Target, septicolysin from Pseudomonadota: MKLAEALRERKELTSTIEVLRTRLLQNATIQEGTKPTEDPIEIMQALNNAVSRSIELICRINRTNSESVLDGRPLGDWVVERDQLMKKASVYREFANKAGSVVDRYSRSEILIIPTVNVKEYQKKADELAKEVRELDNKIQQANWNIDLL

Starting design, an 84-residue minibinder: GYFDDEIDLQASSLREKFAGRSPEVRKLAEIALDRIAELAKTATDSNDAYAAWSALMDLYDIADDEDADDEEQEEALEEFLESQ

Structure prediction before any mutation:
Amino acid sequence: MKLAEALRERKELTSTIEVLRTRLLQNATIQEGTKPTEDPIEIMQALNNAVSRSIELICRINRTNSESVLDGRPLGDWVVERDQLMKKASVYREFANKAGSVVDRYSRSEILIIPTVNVKEYQKKADELAKEVRELDNKIQQANWNIDLL
Amino acid sequence: GYFDDEIDLQASSLREKFAGRSPEVRKLAEIALDRIAELAKTATDSNDAYAAWSALMDLYDIADDEDADDEEQEEALEEFLESQ
């Protein structure tokens, strides 16, 4: 199977485990003289099977990310870089936005509030970072579809 | 962990960008922010976090369009919400 398919199944298993948890808890107790809607032992067996599959997928995905090389680096390293640059891009965008929101504003003490930086320059830096993150994501997604799960 | 706390912090900044706009624009912006917060809150991996981040950057692009009038911003926000 492709790494992208494994990532999708891992996400589906997370949902399945949560649904099974909910169904299990709904069947933990009954009113005297009634029956549970579902057999909790069968639900528990389904939960155990889903967790076992999830363990296998997570371990294989982690191995694939560390052992598959893309442009001279482990695929997992590209993912870490994307994730950290996402945070950097967000901070730059928020900072530029905050600095640019001062239009003839005054503090509570009636002193003028001004930007500390060139707002247009930092808007451009934020745009460049966002473009870099999107290009890196495209590269990662292409790799996820071309790499077999180890 | 996957961007959910950062979304809450940035919501305040984005509300300030829309504060001078029509009530319709502000209402649509709040819906968009709620959608992004839900994406971040339900994220289960880094690809989910990227999707929430990408939506947030798109909302900033709408907010930062100084040349758009309120009708144009309404249309951009409606298109944003339809794509989610």

The site lay across several target helices. The target's Met86, Ala89, Ala130 and Val133 formed a nonpolar patch, bordered by basic residues (Arg10, Lys11, Arg82, Lys87, Arg93, Arg134) and by Ser90, Glu94 and Asn97. The binder met it mainly through helix 3, with help from helix 1 and the loops. Nothing was measured in a lab: the structures were predicted, and each effect was judged from the modelled interface.

The first variant, D64Y, replaced a helix 3 aspartate that formed a salt bridge with target Arg93. It was expected to be a weaker binder than the start. Tyr64 lay against target Asn97, and binder Asp58 lost its bridge to target Arg134. In this setting, the ring probably did not repay the lost charge pairing.

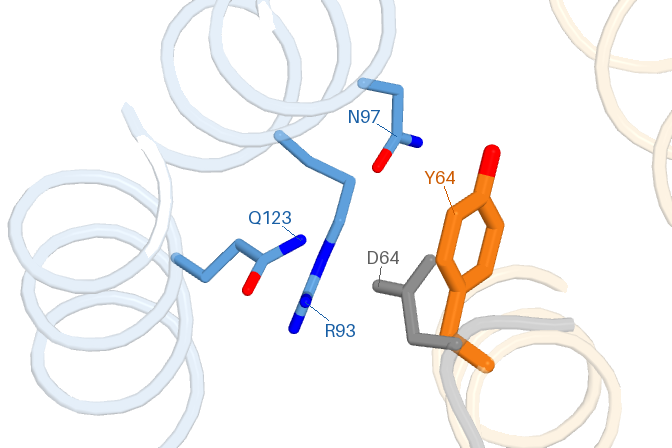
D64Y beside target Arg93, Asn97 and Gln123, with the old side chain gray, the new one orange and target residues blue. Only one of the repeated predictions is pictured each time, with dashes for its possible hydrogen bonds; a bond that most other predictions lack is treated as absent in the text.

D48E+A52P altered helix 3 at Asp48, which paired with target Lys11, and Ala52, which had no lasting partner. The prediction was a weaker binder. Glu48 still touched Lys11 but lost the salt bridge, and binder Tyr50 came off target Arg82 and Met86. Proline may have distorted the helix, though the mutations were not separated.

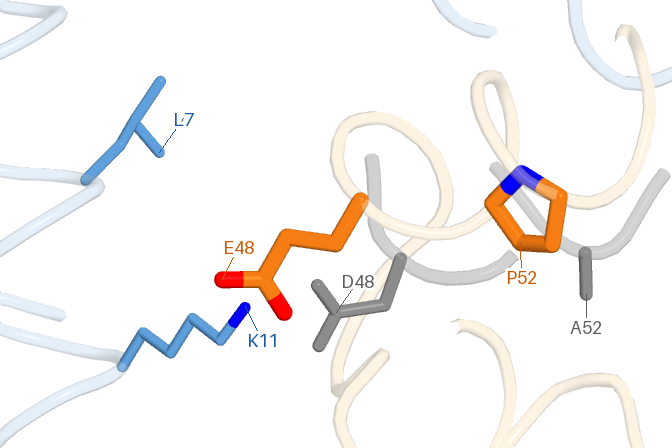
D48E+A52P, with target Leu7 and Lys11.

In helix 1, L9G+Q10L changed Leu9, which grazed target Glu94, and Gln10, which rested against it. This variant was expected to be a stronger binder and became the working design. Leu10 settled against target Ser90 and Arg93, while binder Phe3 and Glu6 reached target Met86 and Lys87, respectively. The start of the binder seemed to sit closer, through either mutation or both.

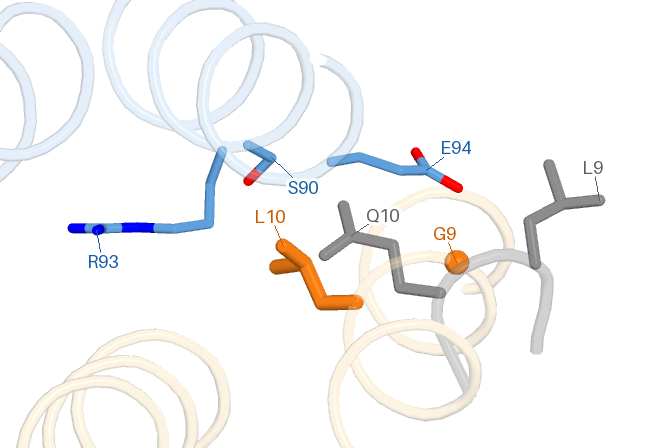
L9G+Q10L, with target Ser90, Arg93 and Glu94.

W53R+E66D came next. In helix 3, Trp53 covered target Met86, Ala130 and Val133 and hydrogen-bonded to Ser90; the binder's loop residue Glu66 paired with target Lys120. A much weaker binder was predicted. Arg53 touched target Met86 but sat near the like charge of Lys87, and Asp66 had no stable partner. Putting a charge where a large ring had covered nonpolar surface was the likely main cost.

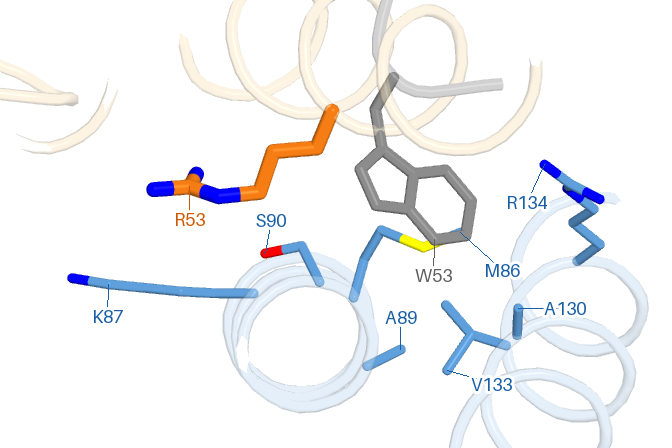
W53R among target Met86, Lys87, Ser90, Ala130 and Val133.

Y2R+W53Q exchanged the same tryptophan for glutamine and also changed Tyr2, a loop residue without steady contacts. This too was expected to be a much weaker binder. It could not be placed reliably on the target, leaving no contacts to interpret. Both variants suggested a need for aromatic bulk at position 53, although neither isolated it.

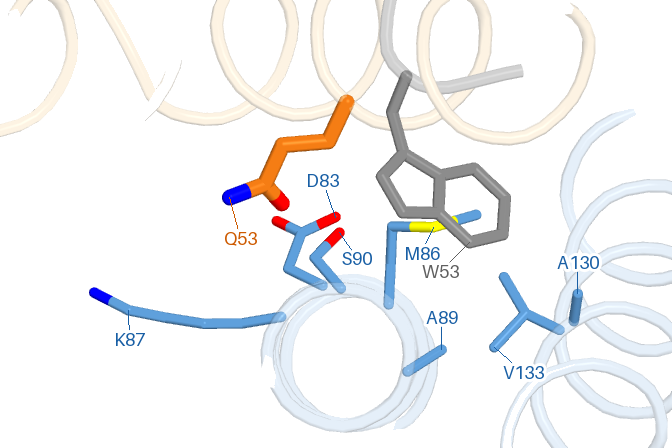
W53Q, with target Met86, Ala89, Ser90, Ala130 and Val133.

D5E lengthened a helix 1 side chain that made no regular contact with the target. Predicted binding was about the same, and the mutation was not kept. Glu5 also found no partner, as might be expected of a conservative change outside the interface.

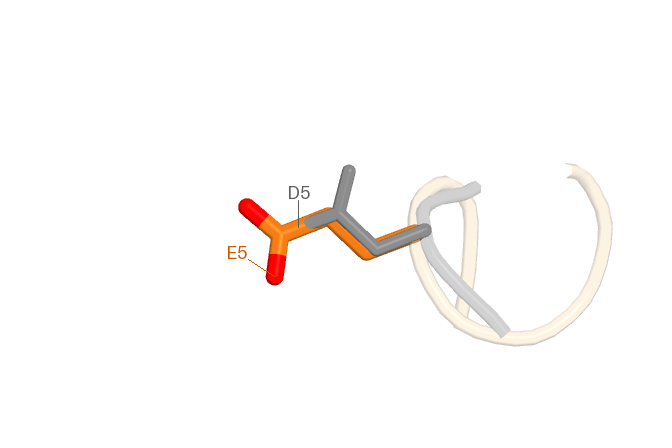
D5E, with no target residue near enough to draw.

D58R reversed the charge of the helix 3 aspartate paired with target Arg134. The result was expected to be a weaker binder. Arg58 held no contact, and binder Ser54 lost a backbone hydrogen bond with Arg134. A positive side chain presumably could not settle beside that arginine.

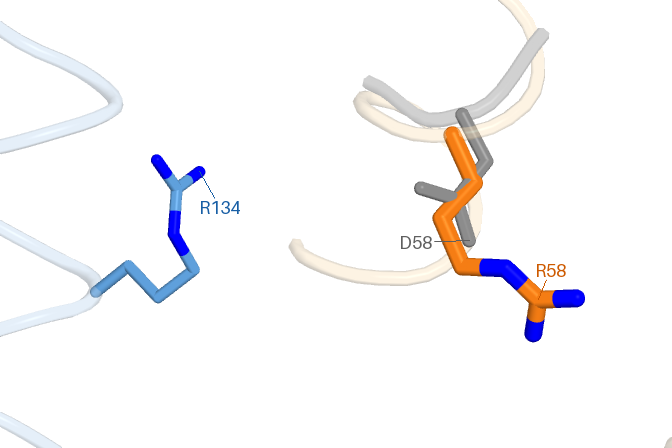
D58R and target Arg134.

A49I+D58E kept the charge facing target Arg134 and enlarged Ala49, a helix 3 residue that brushed target Met86. Modelling pointed to a much weaker binder. Ile49 still only brushed Met86, while the salt bridge and binder Ser54's backbone bond both disappeared. Aspartate's length may have mattered as well as its charge, but isoleucine could have shared the blame.

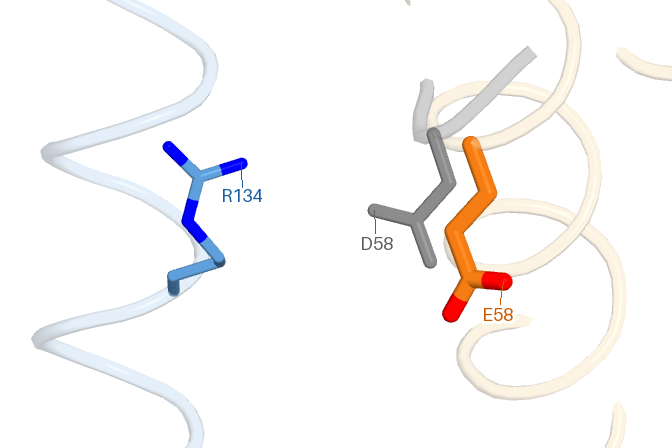
D58E and target Arg134.

E6S+D48S removed two acids: Glu6 in helix 1, lying against target Lys87 and Ser90, and Asp48, paired with target Lys11. It was expected to be a weaker binder. Both serines made only glancing contact, and binder Asp45 lost its bridge to target Arg10. Short, neutral side chains probably served these basic edges poorly.

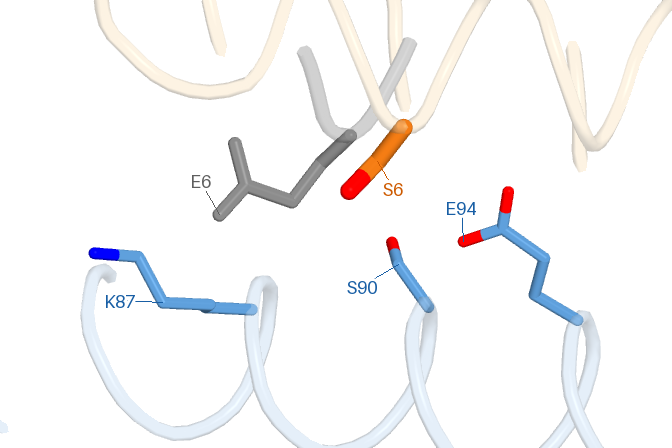
E6S, with target Lys87, Ser90 and Glu94.

Y60F took the hydroxyl off a helix 3 ring that leaned on target Arg93. Expected to be a stronger binder, this variant became the working design. Phe60 leaned on the same arginine, so the contacts did not explain the gain.

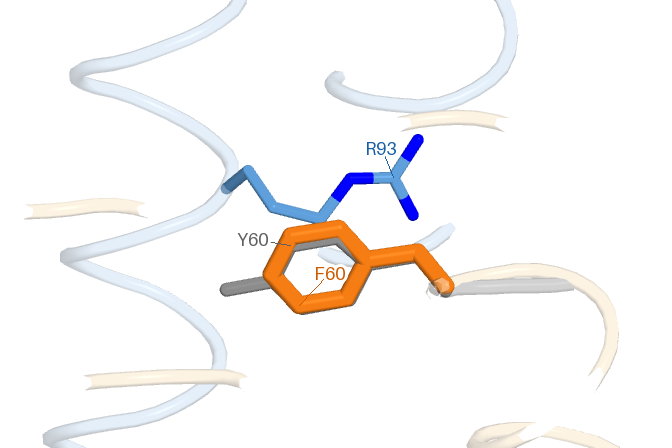
Y60F and target Arg93.

In the loop before helix 3, T44N replaced a threonine resting on target Thr14. The prediction was for a weaker binder. Asn44 hydrogen-bonded to Thr14 and touched target Arg10, but binder Asp48 switched its bridge from target Lys11 to Arg10, and binder Tyr50 left target Arg82. The rearrangement apparently cost more than the new contacts supplied.

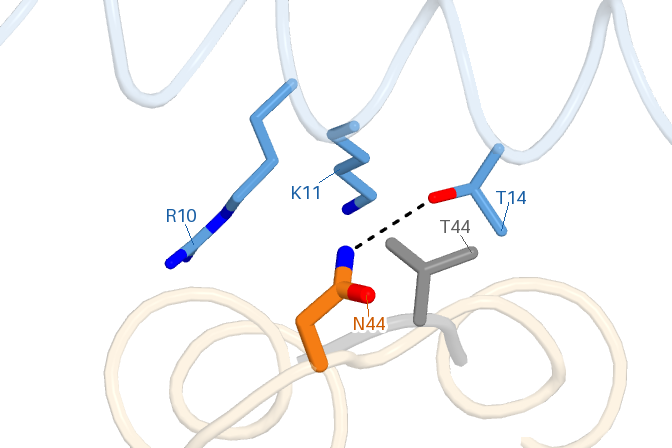
T44N, with target Arg10, Lys11 and Thr14.

K17A+L56A+D64Y changed Lys17 in helix 1, which lay against target Asn97, and two helix 3 residues: Leu56, with no steady target contact, and Asp64, bridged to target Arg93. The combination was expected to be a stronger binder, and all three mutations entered the working design. Tyr64 hydrogen-bonded to Asn97, which Ala17 hardly reached. Binder Ser13 met target Glu94, and binder Trp53 regained target Ala89 and a hydrogen bond to the Met86 backbone. Since D64Y alone had fared worse in the starting design, trimming Lys17 may have cleared room for the tyrosine, though L56A or the intervening mutations could also have mattered.

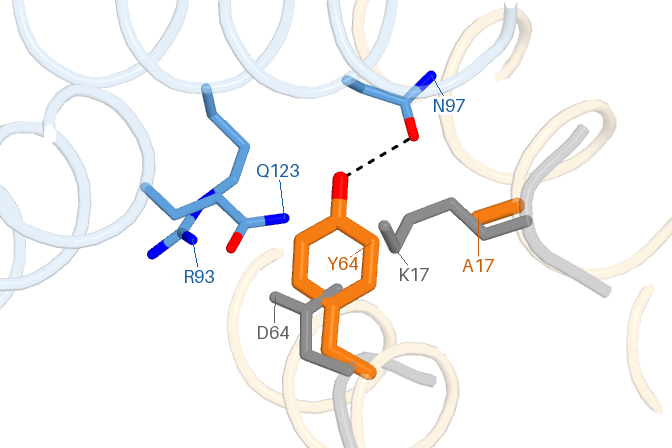
K17A+D64Y, with target Arg93, Asn97 and Gln123.

A17W+S46A+S54D changed the alanine near target Asn97 and two helix 3 serines: Ser46, hydrogen-bonded to target Arg82, and Ser54, which shared a backbone bond with target Arg134. A much weaker binder was expected. Asp54 gained a salt bridge to Arg134, but Ala46 traded its bonds for contact with target Asp83, and Trp17 only skimmed the target. Binder Ser13 lost contacts with target Glu94 and Asn97, hinting that bulk at position 17 displaced helix 1.

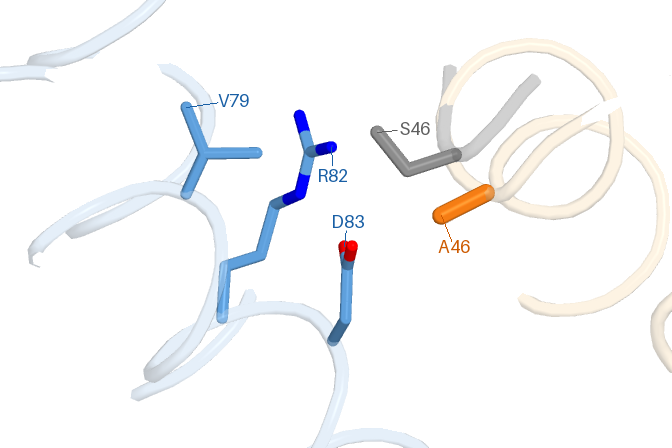
S46A, with target Val79, Arg82 and Asp83.

S46G+E66A removed the side chains bonded to target Arg82 and Lys120. Predicted binding was essentially unchanged, and the working design stood. Both links vanished, while binder Tyr2, Thr44 and Phe60 picked up target Asp83, Thr14 and Asn97, respectively. Either the lost links contributed little or the new ones compensated.

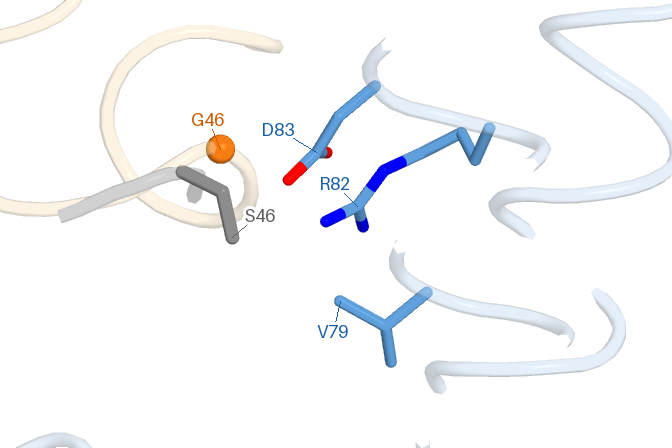
S46G, with target Val79, Arg82 and Asp83.

L10M+E16K+E66S altered Leu10, against target Ser90; Glu16, also in helix 1 and hydrogen-bonded to target Asn97; and Glu66, paired with target Lys120. It was expected to be a much weaker binder. Met10 kept its contact and added a backbone bond with target Glu94, but Lys16 and Ser66 had no stable partners, and binder Ser13 came away from Asn97. As losing Glu66 had just been tolerated, the helix 1 mutations were the likelier cause.

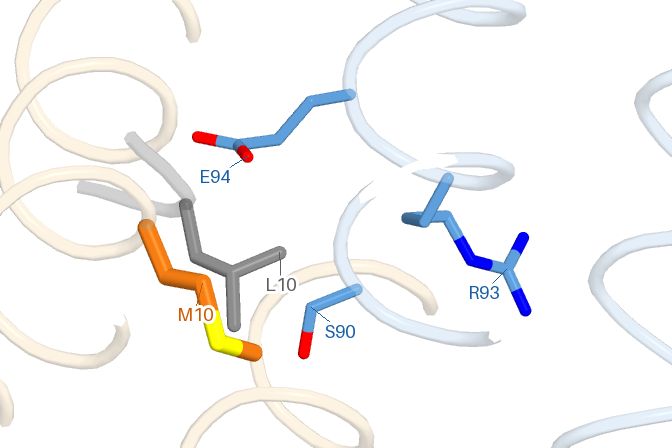
L10M, with target Ser90, Arg93 and Glu94.

N47E+A49I+E66W replaced Asn47, which hydrogen-bonded from helix 3 to target Arg82 and Gln141, together with the alanine near target Met86 and the glutamate facing target Lys120. The model indicated a much weaker binder. No dependable bound arrangement emerged, so the cause remained open, although A49I had now appeared in two large losses.

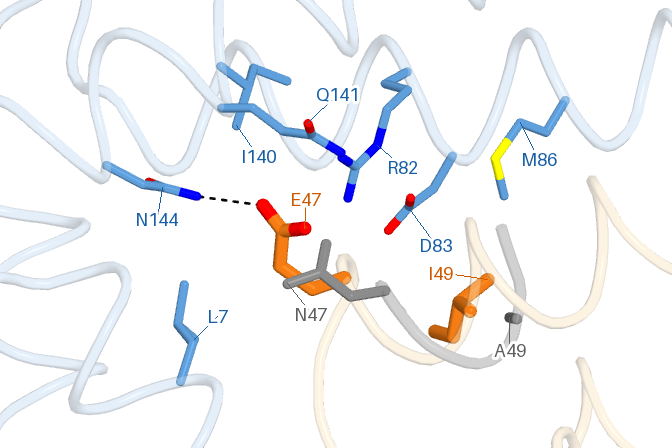
N47E+A49I, with target residues including Arg82, Met86 and Gln141.

L10E put an acid in place of the leucine resting on target Ser90. This single mutation was expected to make a much weaker binder. Glu10 hydrogen-bonded to Ser90, yet binder Phe3 left target Lys87, and binder Ser13 lost contacts with target Glu94 and Asn97. A partly buried negative charge near Glu94 probably unsettled helix 1.

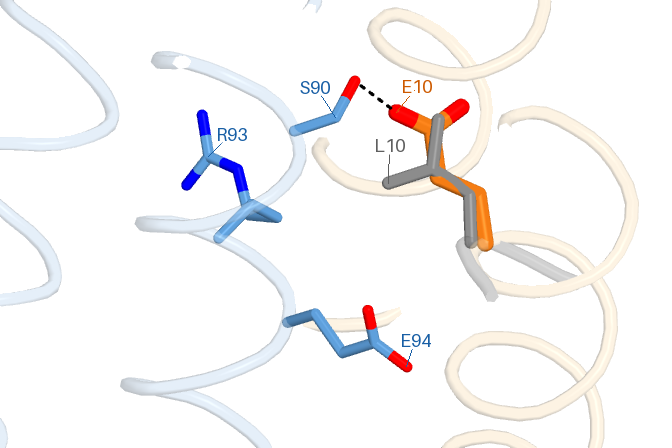
L10E, with target Ser90, Arg93 and Glu94.

The best design carried L9G+Q10L+K17A+L56A+Y60F+D64Y. It was expected to be a much stronger binder than the start, and its interface was predicted with confidence.

Final design: GYFDDEIDGLASSLREAFAGRSPEVRKLAEIALDRIAELAKTATDSNDAYAAWSAAMDLFDIAYDEDADDEEQEEALEEFLESQ

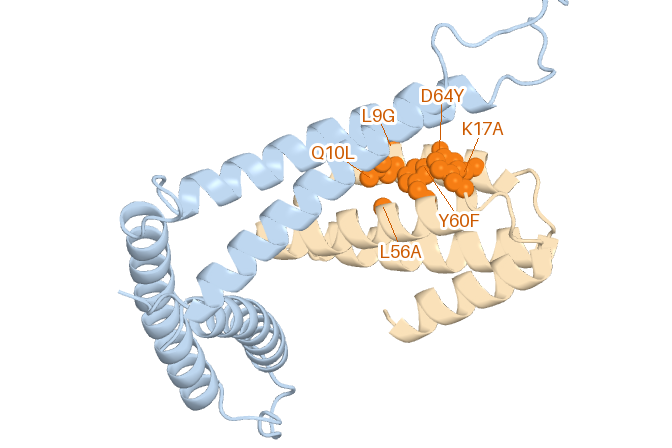
The final complex, with the target pale blue, the binder pale orange and side chains that differ from the start as orange spheres.

The predictions favored an aromatic center on helix 3, with binder Trp53 and Tyr50 over the patch around target Met86 and Val133, although Tyr50 was never mutated. Around it they favored short acids facing basic residues, namely binder Asp48 at target Lys11 and binder Asp58 at target Arg134. Binder Asp45 and Asn47 added polar links that were never tested alone. Phenylalanine suited binder position 60, against target Arg93, and leucine suited position 10, beside target Ser90. Tyr64 was favored at target Asn97 only in a binder that also had Ala17 and Ala56.

The predictions disfavored an acid at binder position 10, arginine at 58 and asparagine at 44. On the less direct evidence of combined mutations, they also argued against polar replacements for Trp53, proline in helix 3, lysine at 16 and bulk at 17 or 49. Positions 5, 46 and 66 appeared more forgiving. A new hydrogen bond or salt bridge was no guarantee of stronger predicted binding when the contacts around it came apart.